# A nanobody on the helix and strand edge of a DUF1499 domain

The binder covers an alanine-rich face of one helix and the edge of the strand beside it, on a DUF1499 domain-containing protein from Chloroflexales. Every structure and outcome here comes from a prediction model, and no binding was measured.

Target sequence: MVGAPEGLGVRDGHLAPCPASPNCVSTQADQADREHAMTPIAYGGPAASAIASIAELVAAEPRTEIVTAEGPYLHAVFRSPTMGYPDDVEFYVDEAAGLIHFRSASRLGESDLGVNRRRMQGLIAALEAVLK

Starting nanobody: QVQLVETGGGLVQAGGSLRLSCVASGGSFSIRLMGWFRQAPGKERDFVAGIRWSGGSTYYQDSVKGRFTISRDNAKNTVYLQMNSLKPEDTAVYYCKALVELDGPVFRVILVWGRGTLVTVSS

A model of the two together, with the target as the first chain:
Amino acid sequence: MVGAPEGLGVRDGHLAPCPASPNCVSTQADQADREHAMTPIAYGGPAASAIASIAELVAAEPRTEIVTAEGPYLHAVFRSPTMGYPDDVEFYVDEAAGLIHFRSASRLGESDLGVNRRRMQGLIAALEAVLK
Amino acid sequence: QVQLVETGGGLVQAGGSLRLSCVASGGSFSIRLMGWFRQAPGKERDFVAGIRWSGGSTYYQDSVKGRFTISRDNAKNTVYLQMNSLKPEDTAVYYCKALVELDGPVFRVILVWGRGTLVTVSS
């Protein structure tokens, strides 16, 4: 299987930038970059609570793994049905700003046909229902 | 360090019942979520049932609702799956899965899988 790309994680409050390919979405992309940008989640609570809620949502789905879930950061791998194509999904809780940031990116290919954006839209909805 | 051990699998005739158990042990941790998945021959591993440790809320795959019941014993770090009205299509290896919070100075959670226990339902 294809291993994780270099540079994942949080450095100085930032997740990795998206590559030029359209198979990535990020809350920290330039908001004018409509292909990659998504809106961060407003959240005023403790990072541990958010990361725990995210981990529970991920754990309830098939074909997922949690690589790291420590402090304000979580990295999970979601795999497509049948072919098992890996997508890296990361969350970072910036408590000072009151925001949850995320990045979702495919390891393979150029286009994901909107899979990463649709995944994050679904996770946001589920997460907002739990965090209210 | 944390490991899950399933027991209770076996051969049973259709219409029968089995009770699976899964014990989490090893190290210092608290459970956040436990549940059961199953993998039938030639198929992907599918969700069966889950229970949140805080509050004890449960959730089930539609195909098992009314027949399977998940429960827990907090003191024993154990989750159970009571399987009633078993059908041949319930034949699978049943895997326990847990989301556990590890004790320590930094918040940390991990996912752990058991090795599985075989359930065979004959007609």
């Amino acid at each position: 299987m294809v291993g994780a790309p270099e540079g994942l994680g949080v450095r100085d409050g930032h997740l990795a930038p998206c590559p030029a390919s359209p198979n990535c979405v990020s809350t920290q992309a330039d908001q004018a970059d409509r292909e990659h940008a998504m809106t961060p989640i407003a959240y005023g609570g403790p990072a541990a609570s958010a990361i725990a809620s995210i981990a529970e949502l991920v754990a309830a789905e098939p074909r997922t793994e949690i690589v790291t879930a420590e402090g304000p950061y979580l990295h999970a791998v979601f795999r497509s049905p049948t072919m098992g194509y890996p997508d890296d999904v990361e969350f970072y809780v910036d408590e000072a700003a009151g925001l949850i940031h995320f990045r979702s990116a495919s390891r393979l290919g150029e286009s994901d046909l909107g899979v990463n954006r649709r995944r994050m839209q679904g996770l946001i909805a589920a997460l907002e229902a739990v965090l209210k | 360090q944390v490991q899950l051990v399933e027991t209770g699998g076996g051969l049973v005739q259709a219409g029968g019942s089995l009770r699976l158990s899964c014990v989490a042990s090893g190290g210092s941790f608290s459970i956040r979520l436990m549940g059961w998945f199953r993998q039938a021959p030639g198929k992907e591993r599918d969700f069966v049932a889950g229970i949140r440790w805080s509050g004890g809320s449960t959730y089930y795959q539609d195909s098992v609702k009314g027949r399977f019941t998940i429960s827990r014993d907090n003191a024993k770090n154990t989750v159970y799956l009571q399987m009633n009205s078993l059908k041949p299509e319930d034949t699978a290896v049943y895997y326990c899965k847990a989301l556990v919070e590890l004790d320590g100075p930094v918040f940390r959670v991990i996912l752990v899988w058991g090795r599985g226990t075989l359930v065979t339902v004959s007609s």

Both chains are numbered sequentially, with no antibody numbering scheme. The target's helix presents A48, I51, A52, A55, E56, A59 and A60, while its strand region runs from T64 to E70, followed by G71 in a loop. At the start, the binder's CDR3 lies across both, and its R32 and R52 form salt bridges with target E56. Mutations are always in the binder, and each variant is built on and compared with the incumbent, the best design so far.

## The strand edge and the helix face

Is the L111E variant predicted to bind worse than the incumbent? No, better, and it becomes the incumbent. In CDR3, L111 packs against target A59, E65 and I66. Glutamate keeps only the I66 packing but adds a hydrogen bond to that residue's backbone. A strand edge exposes polar backbone groups, so a side chain able to pair with them probably suits it better than a purely greasy one.

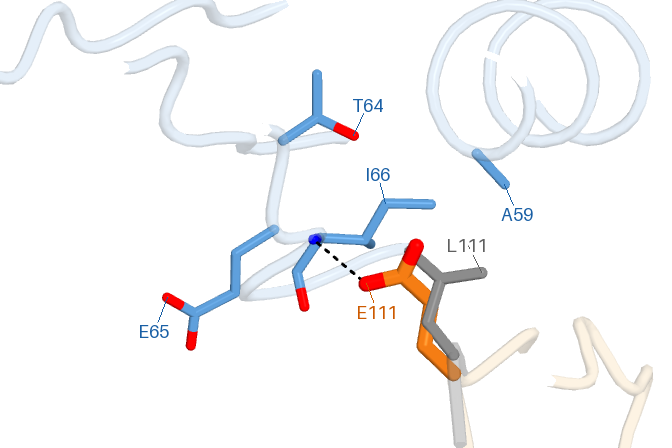
L111E beside target A59, T64, E65 and I66, with the old side chain gray, the new one orange and the target's residues blue. Each close-up shows one of several predicted models, with close polar atoms joined by dashes; the text goes by what most predictions agree on, which may be fewer bonds.

Should R32N be considered a predicted gain-of-binding variant? No, it loses heavily. R32, in CDR1, rests against target A52 and E56 and forms a salt bridge with E56. The shorter, neutral asparagine still touches E56 but gives up both the bridge and A52. The missing charge pair is the likely cost.

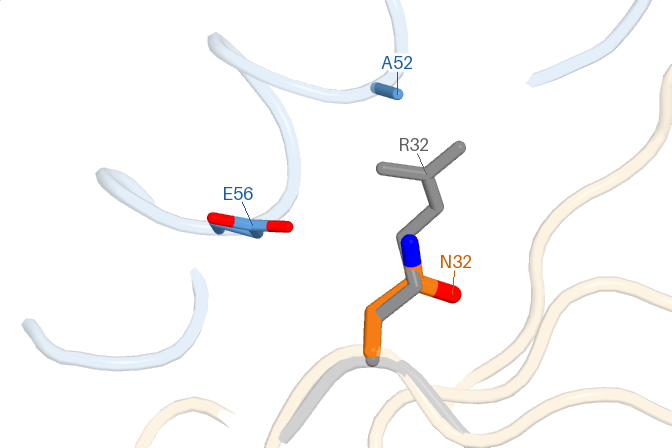
R32N with target A52 and E56.

Does L99F + E111N improve predicted binding? No, it makes it far worse. In the incumbent, CDR3's L99 lies on target A55, E56 and A59, while E111 holds the I66 backbone. The model cannot place this variant reliably, so its contacts are unknown. The ring may crowd the helix, or the shorter asparagine may miss the strand, but the effects cannot be separated.

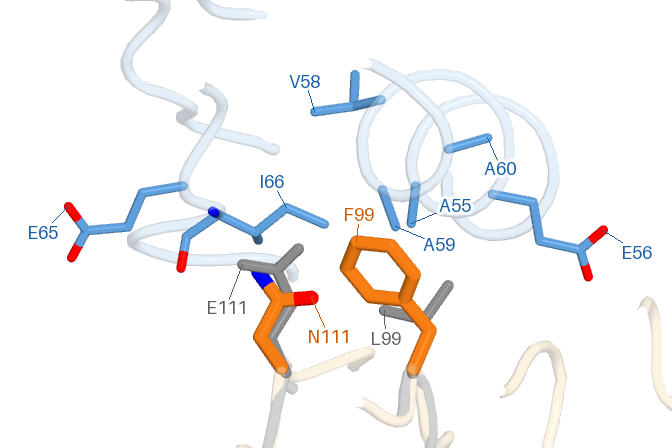
L99F + E111N laid onto the earlier design's pose, with target A55, E56, A59 and I66.

## CDR3 and its neighbours along the helix

Is the V106K variant expected to bind worse than the incumbent? No, they are comparable, and the incumbent stays. V106 in CDR3 leans on target E70, whereas lysine makes no lasting contact with the target. The valine's contact therefore seems to matter little, and a positive charge near a glutamate does not guarantee a salt bridge.

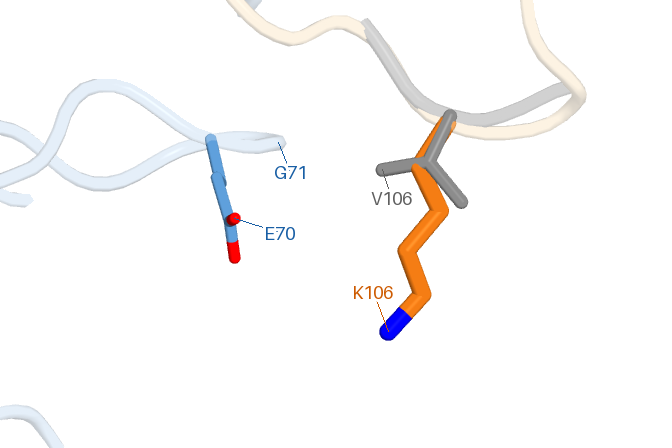
V106K with target E70 and G71.

Does F107Y count as a predicted gain in binding? No, it is a loss. F107 in CDR3 covers target A48, I51 and A52, and its backbone hydrogen-bonds to that of G71. Tyrosine keeps these except for A52, and elsewhere binder L33 gains contact with target A59. The added hydroxyl may sit poorly on this nonpolar patch.

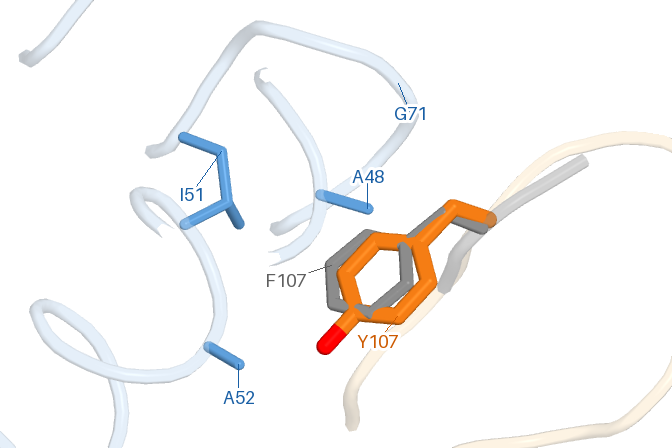
F107Y with target A48, I51, A52 and G71.

Does Y59W + L99I improve modelled binding? No, it is much worse. In CDR2, tryptophan touches target A60 just as tyrosine does. At binder position 99, isoleucine keeps target A59 but loses A55 and E56, and binder E111 stops packing on I66. This points toward isoleucine, which branches close to the backbone, fitting the helix poorly, although Y59W may share the blame.

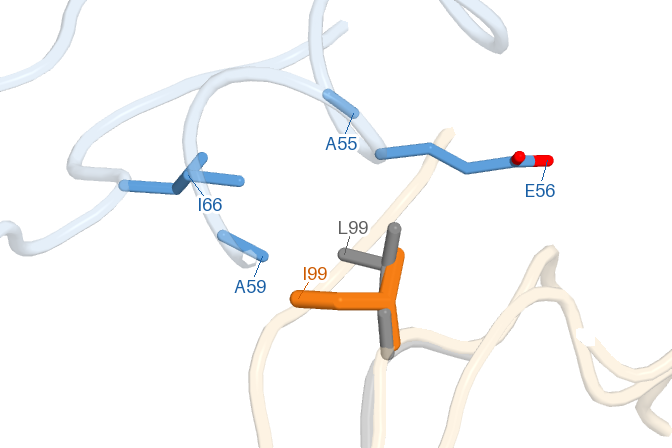
The L99I mutation of this variant, with target A55, E56, A59 and I66.

Is K97R + F107I predicted to bind worse than the incumbent? Yes, far worse. K97 in CDR3 donates a hydrogen bond to the backbone of target A59, and F107 covers the nonpolar patch around I51. No trustworthy pose emerges for the variant. Arginine's broader tip or isoleucine's early branch could each disturb the fit, and neither is tested alone.

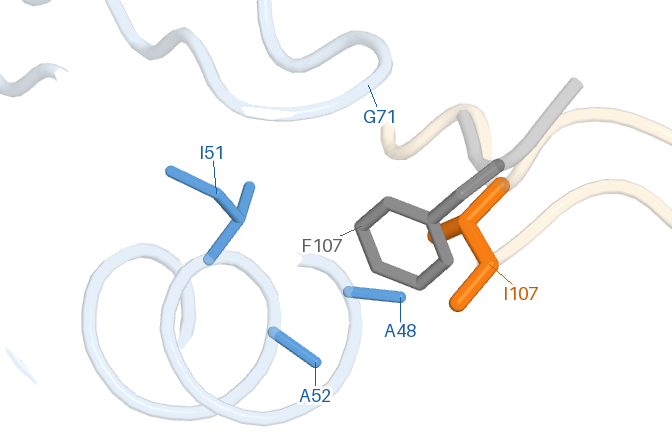
The F107I mutation of this variant, with target A48, I51, A52 and G71.

Should L99W be considered a predicted gain-of-binding variant? No, it loses a great deal. Leucine fits against target A55, E56 and A59, but with tryptophan the model finds no convincing arrangement of the complex. Since this mutation comes alone, position 99 itself is sensitive. There is probably too little room against the helix for a large, rigid ring system.

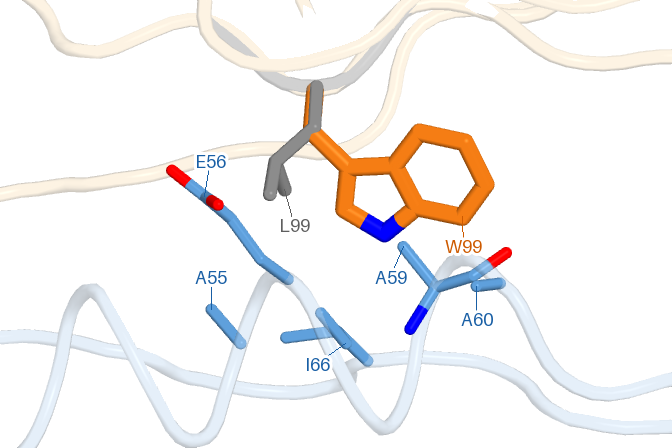
L99W laid onto the earlier design's pose, with target A55, E56, A59, A60 and I66.

Does V109I improve predicted binding? No, it is roughly neutral and is not kept. V109 in CDR3 makes a backbone-to-backbone hydrogen bond with target A69. Isoleucine preserves it and also reaches target A52 and A55, while binder R32 loses its contact with A52. The gain and loss may offset each other.

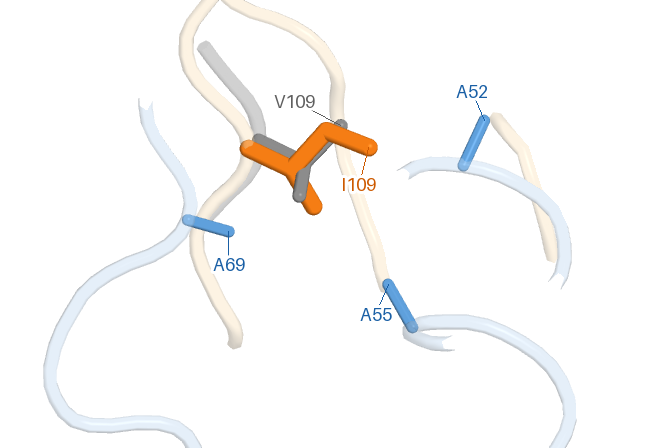
V109I with target A52, A55 and A69.

## Around E56 and the A69 backbone

Is the R32K variant expected to bind worse than the incumbent? Yes, worse. Lysine still touches target E56, but it loses A52 and, despite its charge, forms no salt bridge. Together with R32N, this suggests that the site needs the reach and broad hydrogen-bonding tip of arginine.

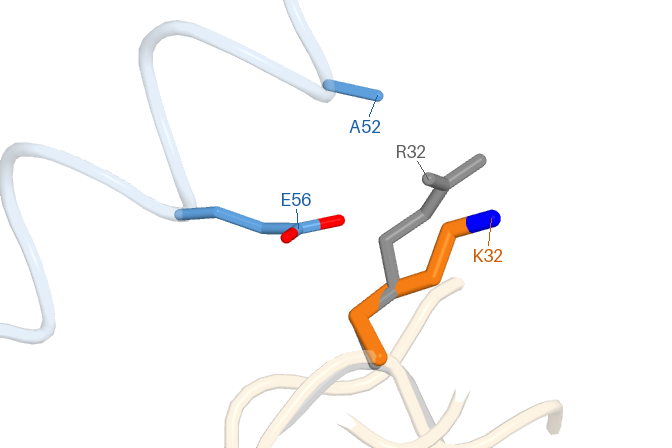
R32K with target A52 and E56.

Is V109T a gain in predicted binding? No, it is a large loss. Valine pairs its backbone with target A69, whereas the threonine variant has no dependable pose. The two side chains are nearly the same shape, so polarity is the likely problem: a hydroxyl would sit near target A55 and A69, whose side chains cannot hydrogen-bond to it.

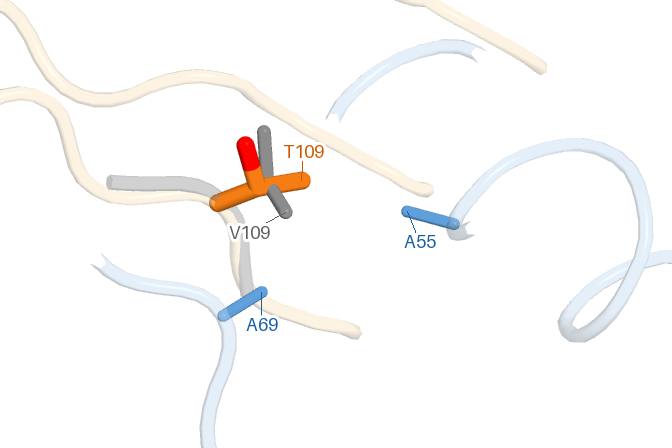
V109T with target A55 and A69.

Does R108I + V109R improve computed binding? No, it makes it far worse. In the incumbent's CDR3, R108 lies against target E70 and V109 pairs with A69. The model cannot dock the variant with any certainty. A charge among the alanines would fit the difficulty inferred for threonine, but removing the arginine beside E70 could also contribute.

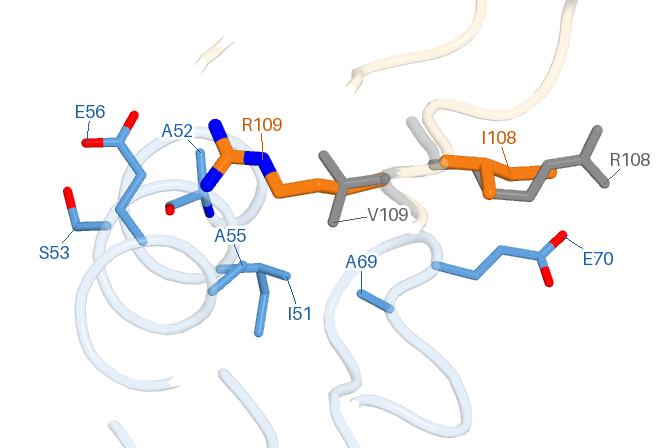
R108I + V109R laid onto the earlier design's pose, with target A52, A55, E56, A69 and E70.

Is L33R + L99F predicted to bind worse than the incumbent? Yes, by a wide margin. L33 in CDR1 only grazes target E56, while L99 sits on A55, E56 and A59. The variant's placement is too uncertain to show whether the new arginine reaches E56. Every variant with a ring at position 99 fares badly, which suggests crowding, though L99F is never tried alone.

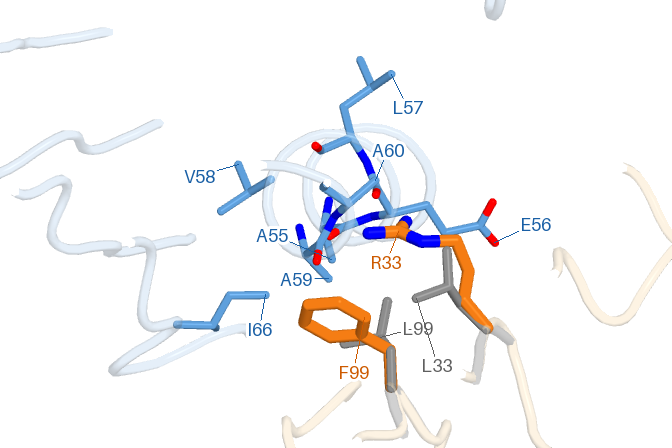
L33R + L99F laid onto the earlier design's pose, with target A55, E56, A59 and A60.

Should F107L + V109L be considered a predicted gain-of-binding variant? Yes, it gains binding, and both mutations join L111E in the incumbent. L107 keeps target A48, I51 and the backbone bond to G71, but lets go of A52, as does binder R32. L109 keeps the backbone bond to target A69 and adds packing on A55 and A69.

The leucines may share this nonpolar surface more comfortably than the pair they replace, but neither can be credited alone. Position 107 also loses A52 in F107Y, so that loss does not by itself seem to decide the outcome.

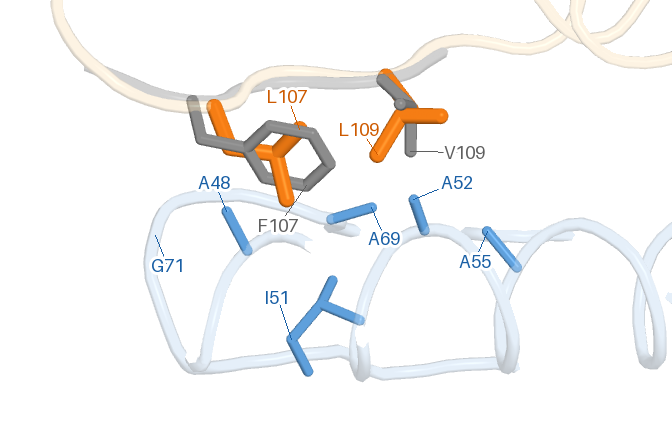
F107L + V109L with target A48, I51, A52, A55, A69 and G71.

## CDR2 beside the helix

Does R52Y improve predicted binding? Yes, and it is carried forward. Binder R52 has by now lost its starting salt bridge and only brushes target E56. Tyrosine makes similarly faint contact with E56 and A60, and binder K97 loses its hydrogen bond to the target's A59 backbone. These contacts do not explain the improvement.

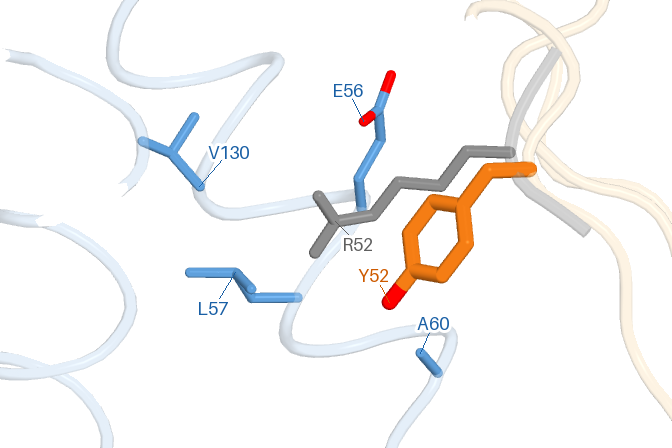
R52Y with target E56, L57, A60 and V130.

## What this surface wants

The best design carries R52Y + F107L + V109L + L111E. It is predicted to bind far better than the starting nanobody, and the model is confident of its interface.

Final nanobody: QVQLVETGGGLVQAGGSLRLSCVASGGSFSIRLMGWFRQAPGKERDFVAGIYWSGGSTYYQDSVKGRFTISRDNAKNTVYLQMNSLKPEDTAVYYCKALVELDGPVLRLIEVWGRGTLVTVSS

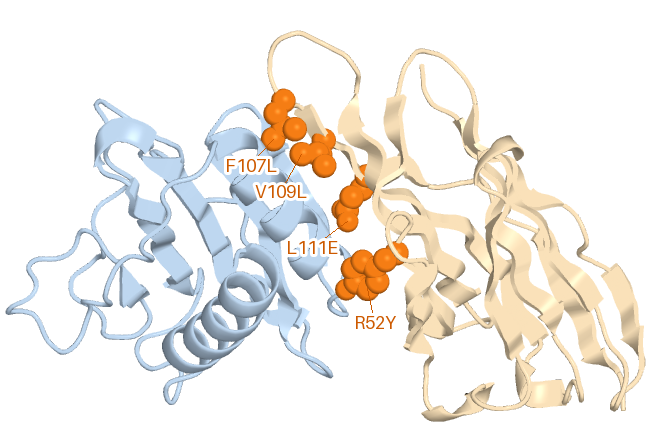
The final complex, with the target pale blue, the binder pale orange and the side chains that differ from the start as orange spheres.

The predictions favor medium-sized nonpolar side chains on the target's alanine-rich surface. Binder L99 covers target A55, E56 and A59, L107 covers A48 and I51, and L109 lies on A52, A55 and A69, with the last two leucines supported as a pair. Binder L33 and Y59 add packing on target A60.

They also favor well-placed polar anchors: arginine at binder position 32 for the salt bridge with target E56, glutamate at 111 for the I66 backbone, and backbone pairing of 107 and 109 with target G71 and A69. At binder position 52, tyrosine is preferred to arginine for unclear reasons, while 106 tolerates lysine.

The predictions argue against lysine or asparagine at 32, tryptophan at 99, and the hydroxyls of tyrosine at 107 and threonine at 109. Phenylalanine or isoleucine at 99, isoleucine at 107 and arginine at 109 are also suspect, though each appears only alongside another mutation.